# A minibinder on the GspE N-terminal domain

The surface we are looking at is a stretch of hydrophobic helix faces and an adjoining loop, with charged side chains scattered around them. It belongs to a Clostridium protein, the type II secretion system protein GspE N-terminal domain-containing protein, and it is covered by a three-helix minibinder of 65 residues.

Here is the target: MNKFNKKRLGDLLVESGKITENQLTKELERQRITGIKLGELLVKDNILTEDDIIDVLEYQLGVQRVYLDMIRLDKKAVRSIPQNLAEKYTLIAIGYDEDKIKVAMVDPLNVFAIDDVYISTGKQVIPFIESKASIKAAIDKYYSSENVEKAAEELSK

And here is the starting binder: FKLSRENAPGLAWALVDSDDPEEWREVIRQLKEYFKKKPKVAASFINILKSLEETAKELEEEAKQ

Folding the sequences together gives this model.
Amino acid sequence: MNKFNKKRLGDLLVESGKITENQLTKELERQRITGIKLGELLVKDNILTEDDIIDVLEYQLGVQRVYLDMIRLDKKAVRSIPQNLAEKYTLIAIGYDEDKIKVAMVDPLNVFAIDDVYISTGKQVIPFIESKASIKAAIDKYYSSENVEKAAEELSK
Amino acid sequence: FKLSRENAPGLAWALVDSDDPEEWREVIRQLKEYFKKKPKVAASFINILKSLEETAKELEEEAKQ
Repeated sequence: MNKFNKKRLGDLLVESGKITENQLTKELERQRITGIKLGELLVKDNILTEDDIIDVLEYQLGVQRVYLDMIRLDKKAVRSIPQNLAEKYTLIAIGYDEDKIKVAMVDPLNVFAIDDVYISTGKQVIPFIESKASIKAAIDKYYSSENVEKAAEELSK
Repeated sequence: FKLSRENAPGLAWALVDSDDPEEWREVIRQLKEYFKKKPKVAASFINILKSLEETAKELEEEAKQ
């Protein structure tokens, strides 16, 4: 007797109504044939979006998602992380919470990214998750302002 | 699996698809080994570790059924 586990990715997606049981069965067969992981297949087949996978990651990791296009980032916090580090790890600071720094990351499990941010800022990181595309757009937006400020400082000397 | 600067990018995305509790437990074990050396990094992961352990436990329970 075939039972789907309610805690597996596929079962959670069926329970939440993002896919049907028939879609799950079909994609599990494709996974068996191809060796490609279920979540990757569902995105490749345009059944799910990256946002749908991030919702699962929020649940499994216990992190909150931030929507960078809906908030204004704290420019001081952004500047505390060098642009090359933000680009290397695909992350951007959001702001401060007391003596901690809030950071949007594509992968909050990247311990080396969090360690390097701590070294750069002296602050404990509060990790948030966000899409790669949104983080890259925010980096372009907020670090472009930094370049203009640098040029202005040079002229004022 | 060995936790390294080369393997850490994309780890959450690789793990989200796994319904094998042993993969989850191995990631948890290696994160804890890293935290022994880096207690300030560990503080950033308190909630994440708790959630990873809860998920691994749920996967283990479902494997018994």

Every structure and binding outcome here is a prediction from a modeled interface, with nothing measured. In each trial, a script makes two mutations in the best binder so far, which we call the reference. They carry forward only if the calculation favors them.

## The central loop and its neighboring helices

Trial 1 makes A12M and F35Y, and is predicted to bind more weakly. The binder's Ala12 sits against target Asp107 and Leu109. Methionine reaches farther, to target Leu57 and Leu61, but binder Gly10 and Leu11 lose their backbone hydrogen bonds to Asp107. Since the new Tyr35 still touches target Val111, crowding at position 12 is the likelier cause.

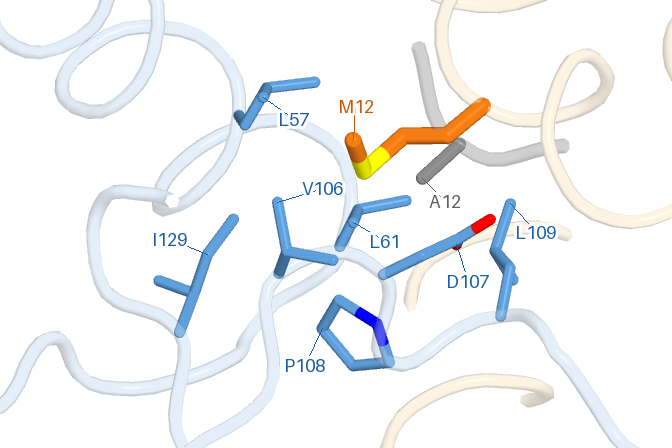
A12M, with the old side chain in gray, the new one in orange, and target residues including Leu57, Leu61, Asp107 and Leu109 in blue. Here and below, any dashes link polar atoms that lie close in one sampled model; the text goes by what most predictions agree on, which may be fewer bonds.

In trial 2, W13M and S44N are disfavored by the calculation. The binder's Trp13 spreads across target Glu50, Ile53, Ile54 and Leu57 and hydrogen-bonds to the Val106 backbone. Methionine keeps only Ile53, probably a poor substitute for that broad ring. Asn44 preserves the serine's contacts, although neighboring Ala43 lets go of target Gln124.

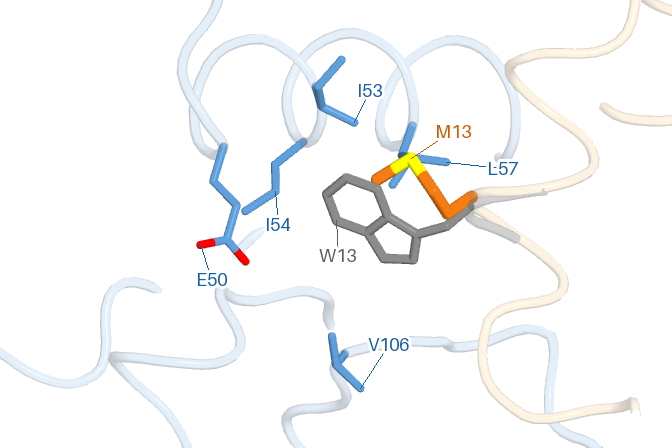
W13M among target Glu50, Ile53, Ile54, Leu57 and Val106.

Trial 3, L3Y with L31F, leaves predicted binding about the same. Tyr3 keeps the leucine's contact with target Phe112, adds Val111, and hydrogen-bonds to the target backbone at Leu109 and Val111. Phe31 settles against those last residues, which leucine only grazed. Added contacts, then, need not mean a better design.

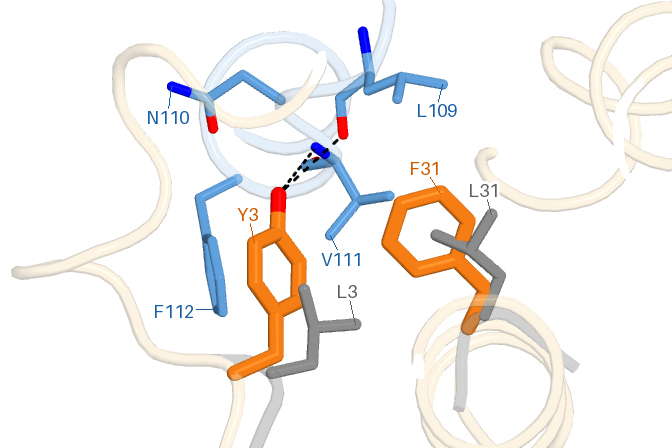
L3Y and L31F beside target Leu109, Asn110, Val111 and Phe112.

With L52F and Q65D, trial 4 is predicted to bind more weakly. Phe52 presses on target Leu61 and Leu109, which leucine hardly reached, while position 65 stays clear of the target. Binder Trp24 comes away from target Gln60, so the larger ring may disturb nearby packing.

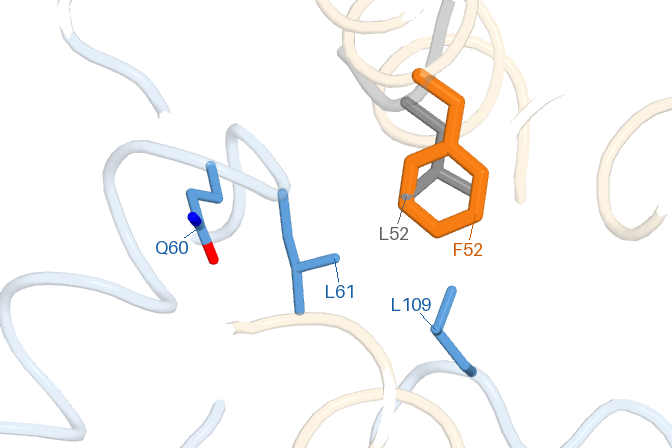
L52F with target Gln60, Leu61 and Leu109.

Trial 5 brings V16P and S51N, and the calculation has no clear preference. Proline gives up the valine's contacts with target Ile53, Val56 and Leu57, while Asn51 rests on target Leu61 as serine did. The contacts do not explain why that loss is tolerated.

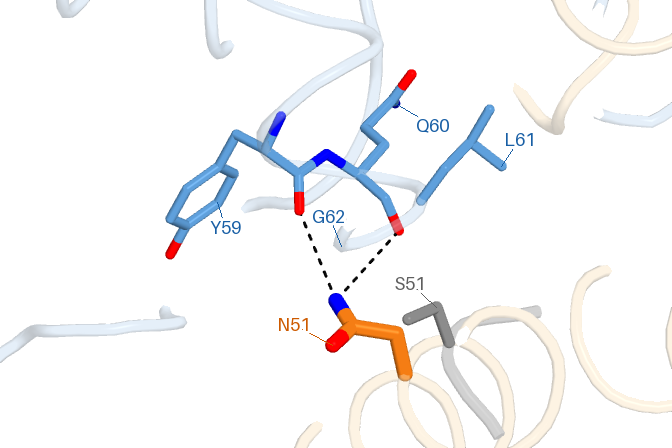
S51N beside target Tyr59, Gln60, Leu61 and Gly62.

## Around the rim

Trial 6 pairs S4N with S44V, and the calculation disfavors it. Position 4 only brushes target Phe112 either way. The binder's Ser44 hydrogen-bonds to the backbone of target Val125; valine, lacking a hydroxyl, packs there without that bond. As in trial 2, binder Ala43 loses target Gln124, suggesting that a small serine suits this strand.

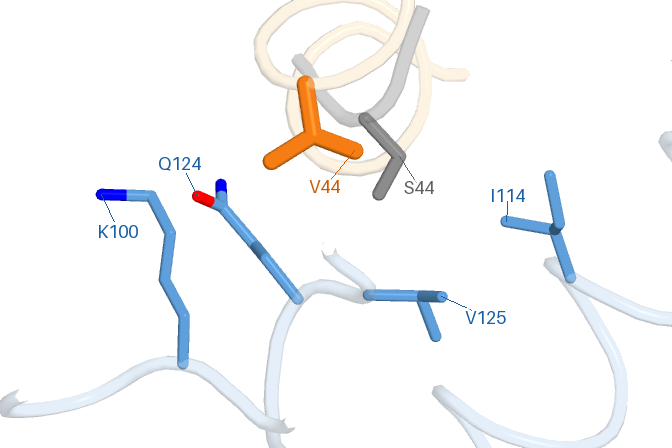
S44V among target Lys100, Ile114, Gln124 and Val125.

Trial 7, P9A with Y34F, is predicted to bind more tightly. Position 9 remains at the fringe of the interface. Phe34 keeps the ring against target Val111 and Phe112 but gives up tyrosine's hydrogen bond to Asp115, which perhaps did not repay the cost of displacing water. Farther off, binder Glu58 gains a salt bridge to target Arg8. We cannot credit either mutation alone, and both enter the reference.

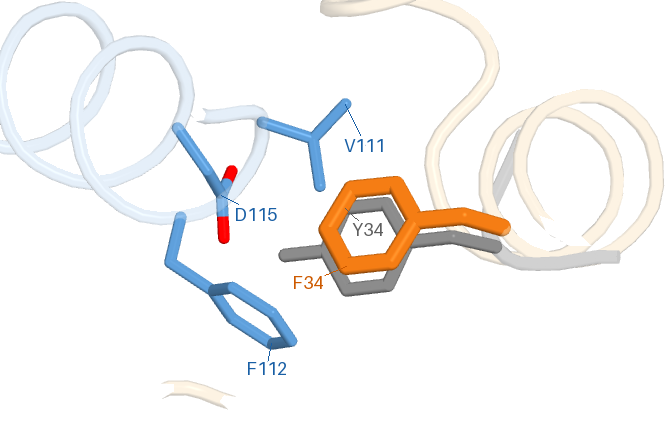
Y34F with target Val111, Phe112 and Asp115.

In trial 8, S51N and T55V are favored by the calculation. Asn51 adds target Gly62 to the existing Leu61 contact. Thr55 only skimmed the target, whereas valine, with a methyl in place of the hydroxyl, lies against target Lys7 and Gln60, plausibly along their carbon stems. This design becomes the reference.

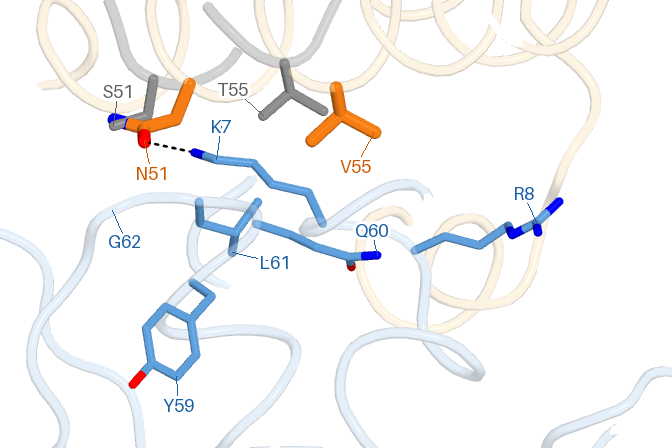
S51N and T55V near target Lys7, Arg8, Gln60, Leu61 and Gly62.

## The target's Tyr89 patch and N-terminal segment

Trial 9 makes A9N and L52M, with essentially no change in predicted binding. Where alanine made little contact, Asn9 hydrogen-bonds to target Asn110 and the Tyr89 backbone. Met52 closes onto target Leu61 and Leu109, but binder Trp13 loses target Asp107, so gains and losses may cancel.

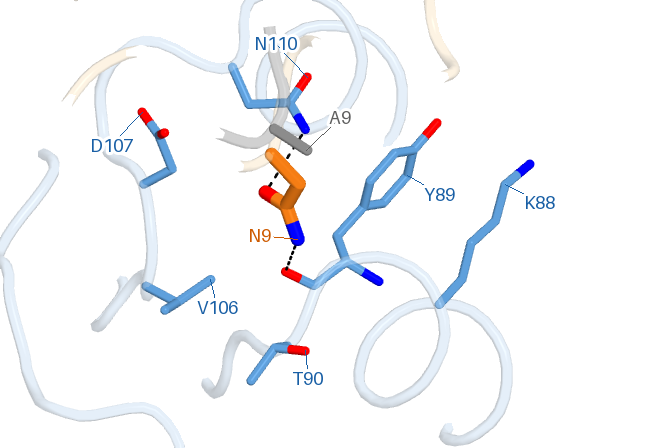
A9N near target Tyr89, Asp107 and Asn110.

R5K and A8G, in trial 10, are disfavored by the calculation. Lysine loses the arginine's hydrogen bond to target Tyr89 and its salt bridge to Asp116. Glycine gains a backbone hydrogen bond to target Asn110, but gives up alanine's packing on Asn110 and Phe112 and may loosen the binder's first helix. Either mutation could be responsible.

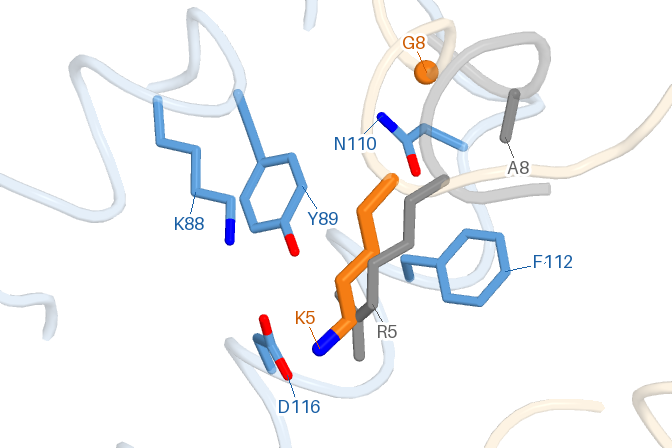
R5K and A8G with target Lys88, Tyr89, Asn110, Phe112 and Asp116.

For trial 11, G10F with E62L, the prediction is about level with the reference. Even as phenylalanine, position 10 scarcely meets target Asp107. Replacing Glu62 removes both a salt bridge to target Arg8 and a likely repulsion from Asp11, and leucine lies against target Phe4, Asn5 and Arg8. It looks like an even trade.

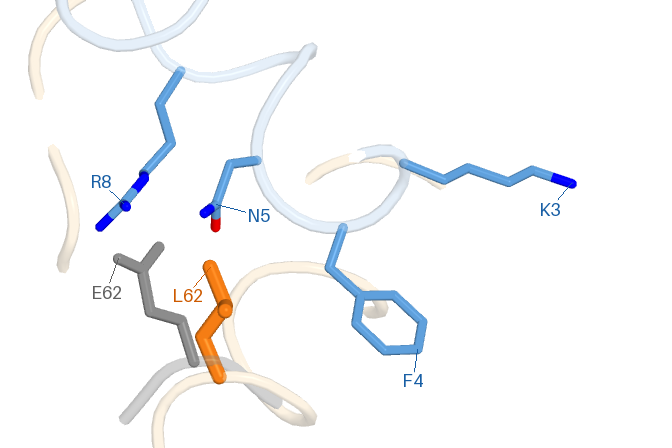
E62L beside target Lys3, Phe4, Asn5 and Arg8.

Trial 12 combines L31F and L59V, and is predicted to bind more weakly. Both firm up glancing contacts, Phe31 with target Leu109 and Val111, and Val59 with target Arg8, so neither contact explains the result. L31F was tolerated in trial 3, which casts some suspicion on valine, a poorer helix former than leucine.

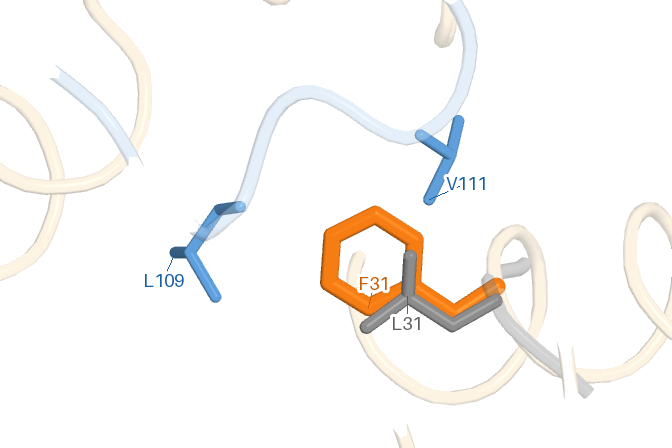
L31F against target Leu109 and Val111.

## In and around the binder's first helix

Trial 13, A12H with W24L, is predicted to bind much more weakly. Histidine hydrogen-bonds to target Asp107 and reaches Leu57, but loses alanine's backbone bond to Asp107 and its packing on Leu61 and Leu109. Binder Trp13 leaves target Ile54 and Leu57, as though pushed aside. Meanwhile, Leu24 loses the tryptophan's contact with target Gln60.

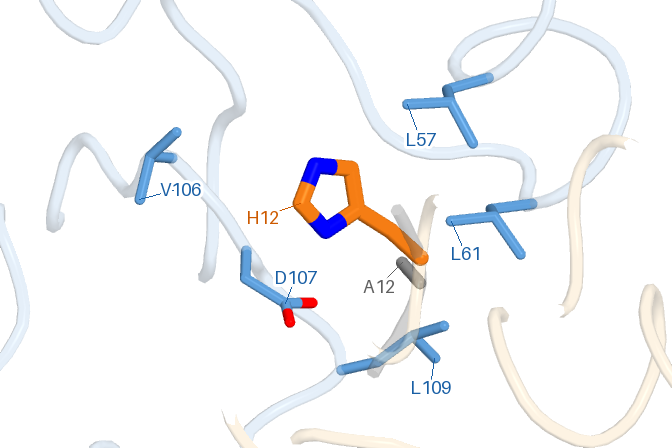
A12H among target Leu57, Leu61, Val106, Asp107 and Leu109.

Trial 14 makes R5H and N51S, and predicted binding holds roughly steady. His5 keeps target Phe112 but loses Tyr89 and Asp116, while Ser51 gives up target Gly62. This hints that glycine mattered more in trial 10, and valine more in trial 8, though neither is tested alone.

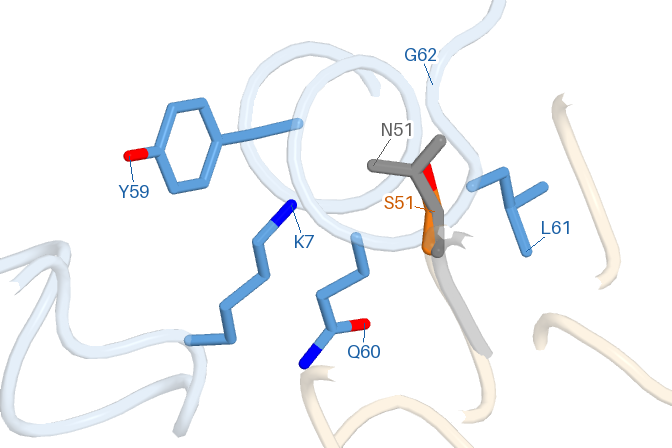
N51S near target Lys7, Gln60, Leu61 and Gly62.

In trial 15, the calculation strongly disfavors A12M with W24L. Methionine again reaches target Leu57, but binder positions 11 and 12 lose their backbone hydrogen bonds to target Asp107, and Leu24 again misses target Gln60. As in trial 1, bulk at position 12 seems to unseat the helix, and losing Trp24 may add to the cost.

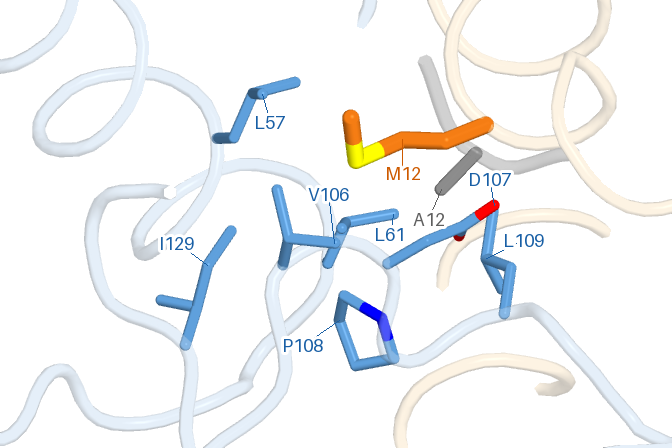
A12M with target Leu57, Leu61, Asp107 and Leu109.

Trial 16 introduces A12N and F35M, and is predicted to bind far more weakly. Asparagine hydrogen-bonds to target Asp107, but alanine's backbone bond is gone, and binder Trp13 slips off target Ile54 and Leu57. Met35 also loses the phenylalanine's contact with target Val111. Polar and nonpolar replacements at position 12 both fare poorly, which points to size.

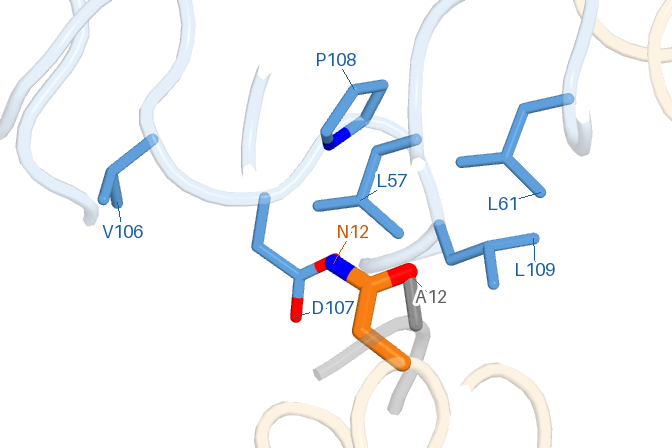
A12N among target Leu57, Leu61, Asp107, Pro108 and Leu109.

S4A and L15S, in trial 17, are strongly disfavored by the calculation. Position 4 still only grazes target Phe112. Leu15 had no lasting contact with the target, and serine merely brushes target Leu109. Yet binder Trp13 loses its hydrogen bonds to target Val106 and Asp107. One reading is that Leu15 supports the binder's own core, holding the first helix in place.

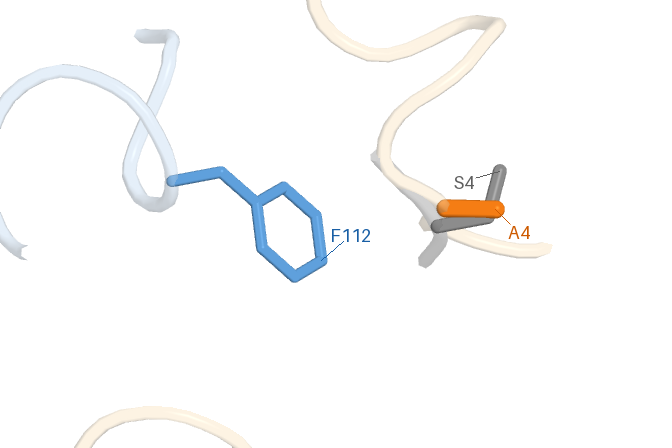
S4A beside target Phe112.

## The interface as a whole

The best design is the one from trial 8, carrying P9A, Y34F, S51N and T55V. It is predicted to bind far more tightly than the start, and its interface is modeled with confidence.

Here is its sequence: FKLSRENAAGLAWALVDSDDPEEWREVIRQLKEFFKKKPKVAASFINILKNLEEVAKELEEEAKQ

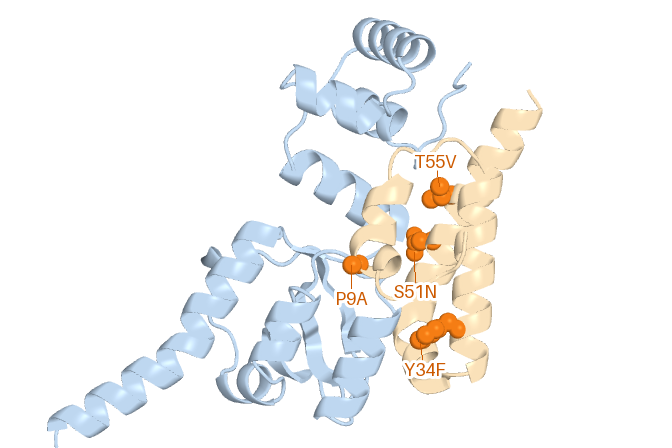
The final complex, with the target in pale blue, the binder in pale orange, and side chains that differ from the start as orange spheres.

So what does this target want? The predictions favor a first helix seated closely on the central loop, with the backbone of binder Leu11, Ala12 and Trp13 hydrogen-bonded to target Asp107. That appears to call for a small residue at 12, a broad aromatic at 13 and a supporting hydrophobic residue at 15, with alanine at 8.

Around that center, they favor binder Phe34 and Phe35 on target Val111, Trp24 and Val55 on target Gln60, and a small hydrogen-bonding Ser44 at target Val125. Binder Phe45 covers the central hydrophobic patch and Lys38 pairs with target Asp115, though neither is varied. Binder positions 3, 10, 16, 51 and 62 seem more forgiving.

Because the mutations come in pairs, these assignments remain inferences. With that caution, the predictions argue against enlarging position 12, removing the rings at 13, 24 or 35, replacing Ser44 with something bulkier, or making position 15 polar.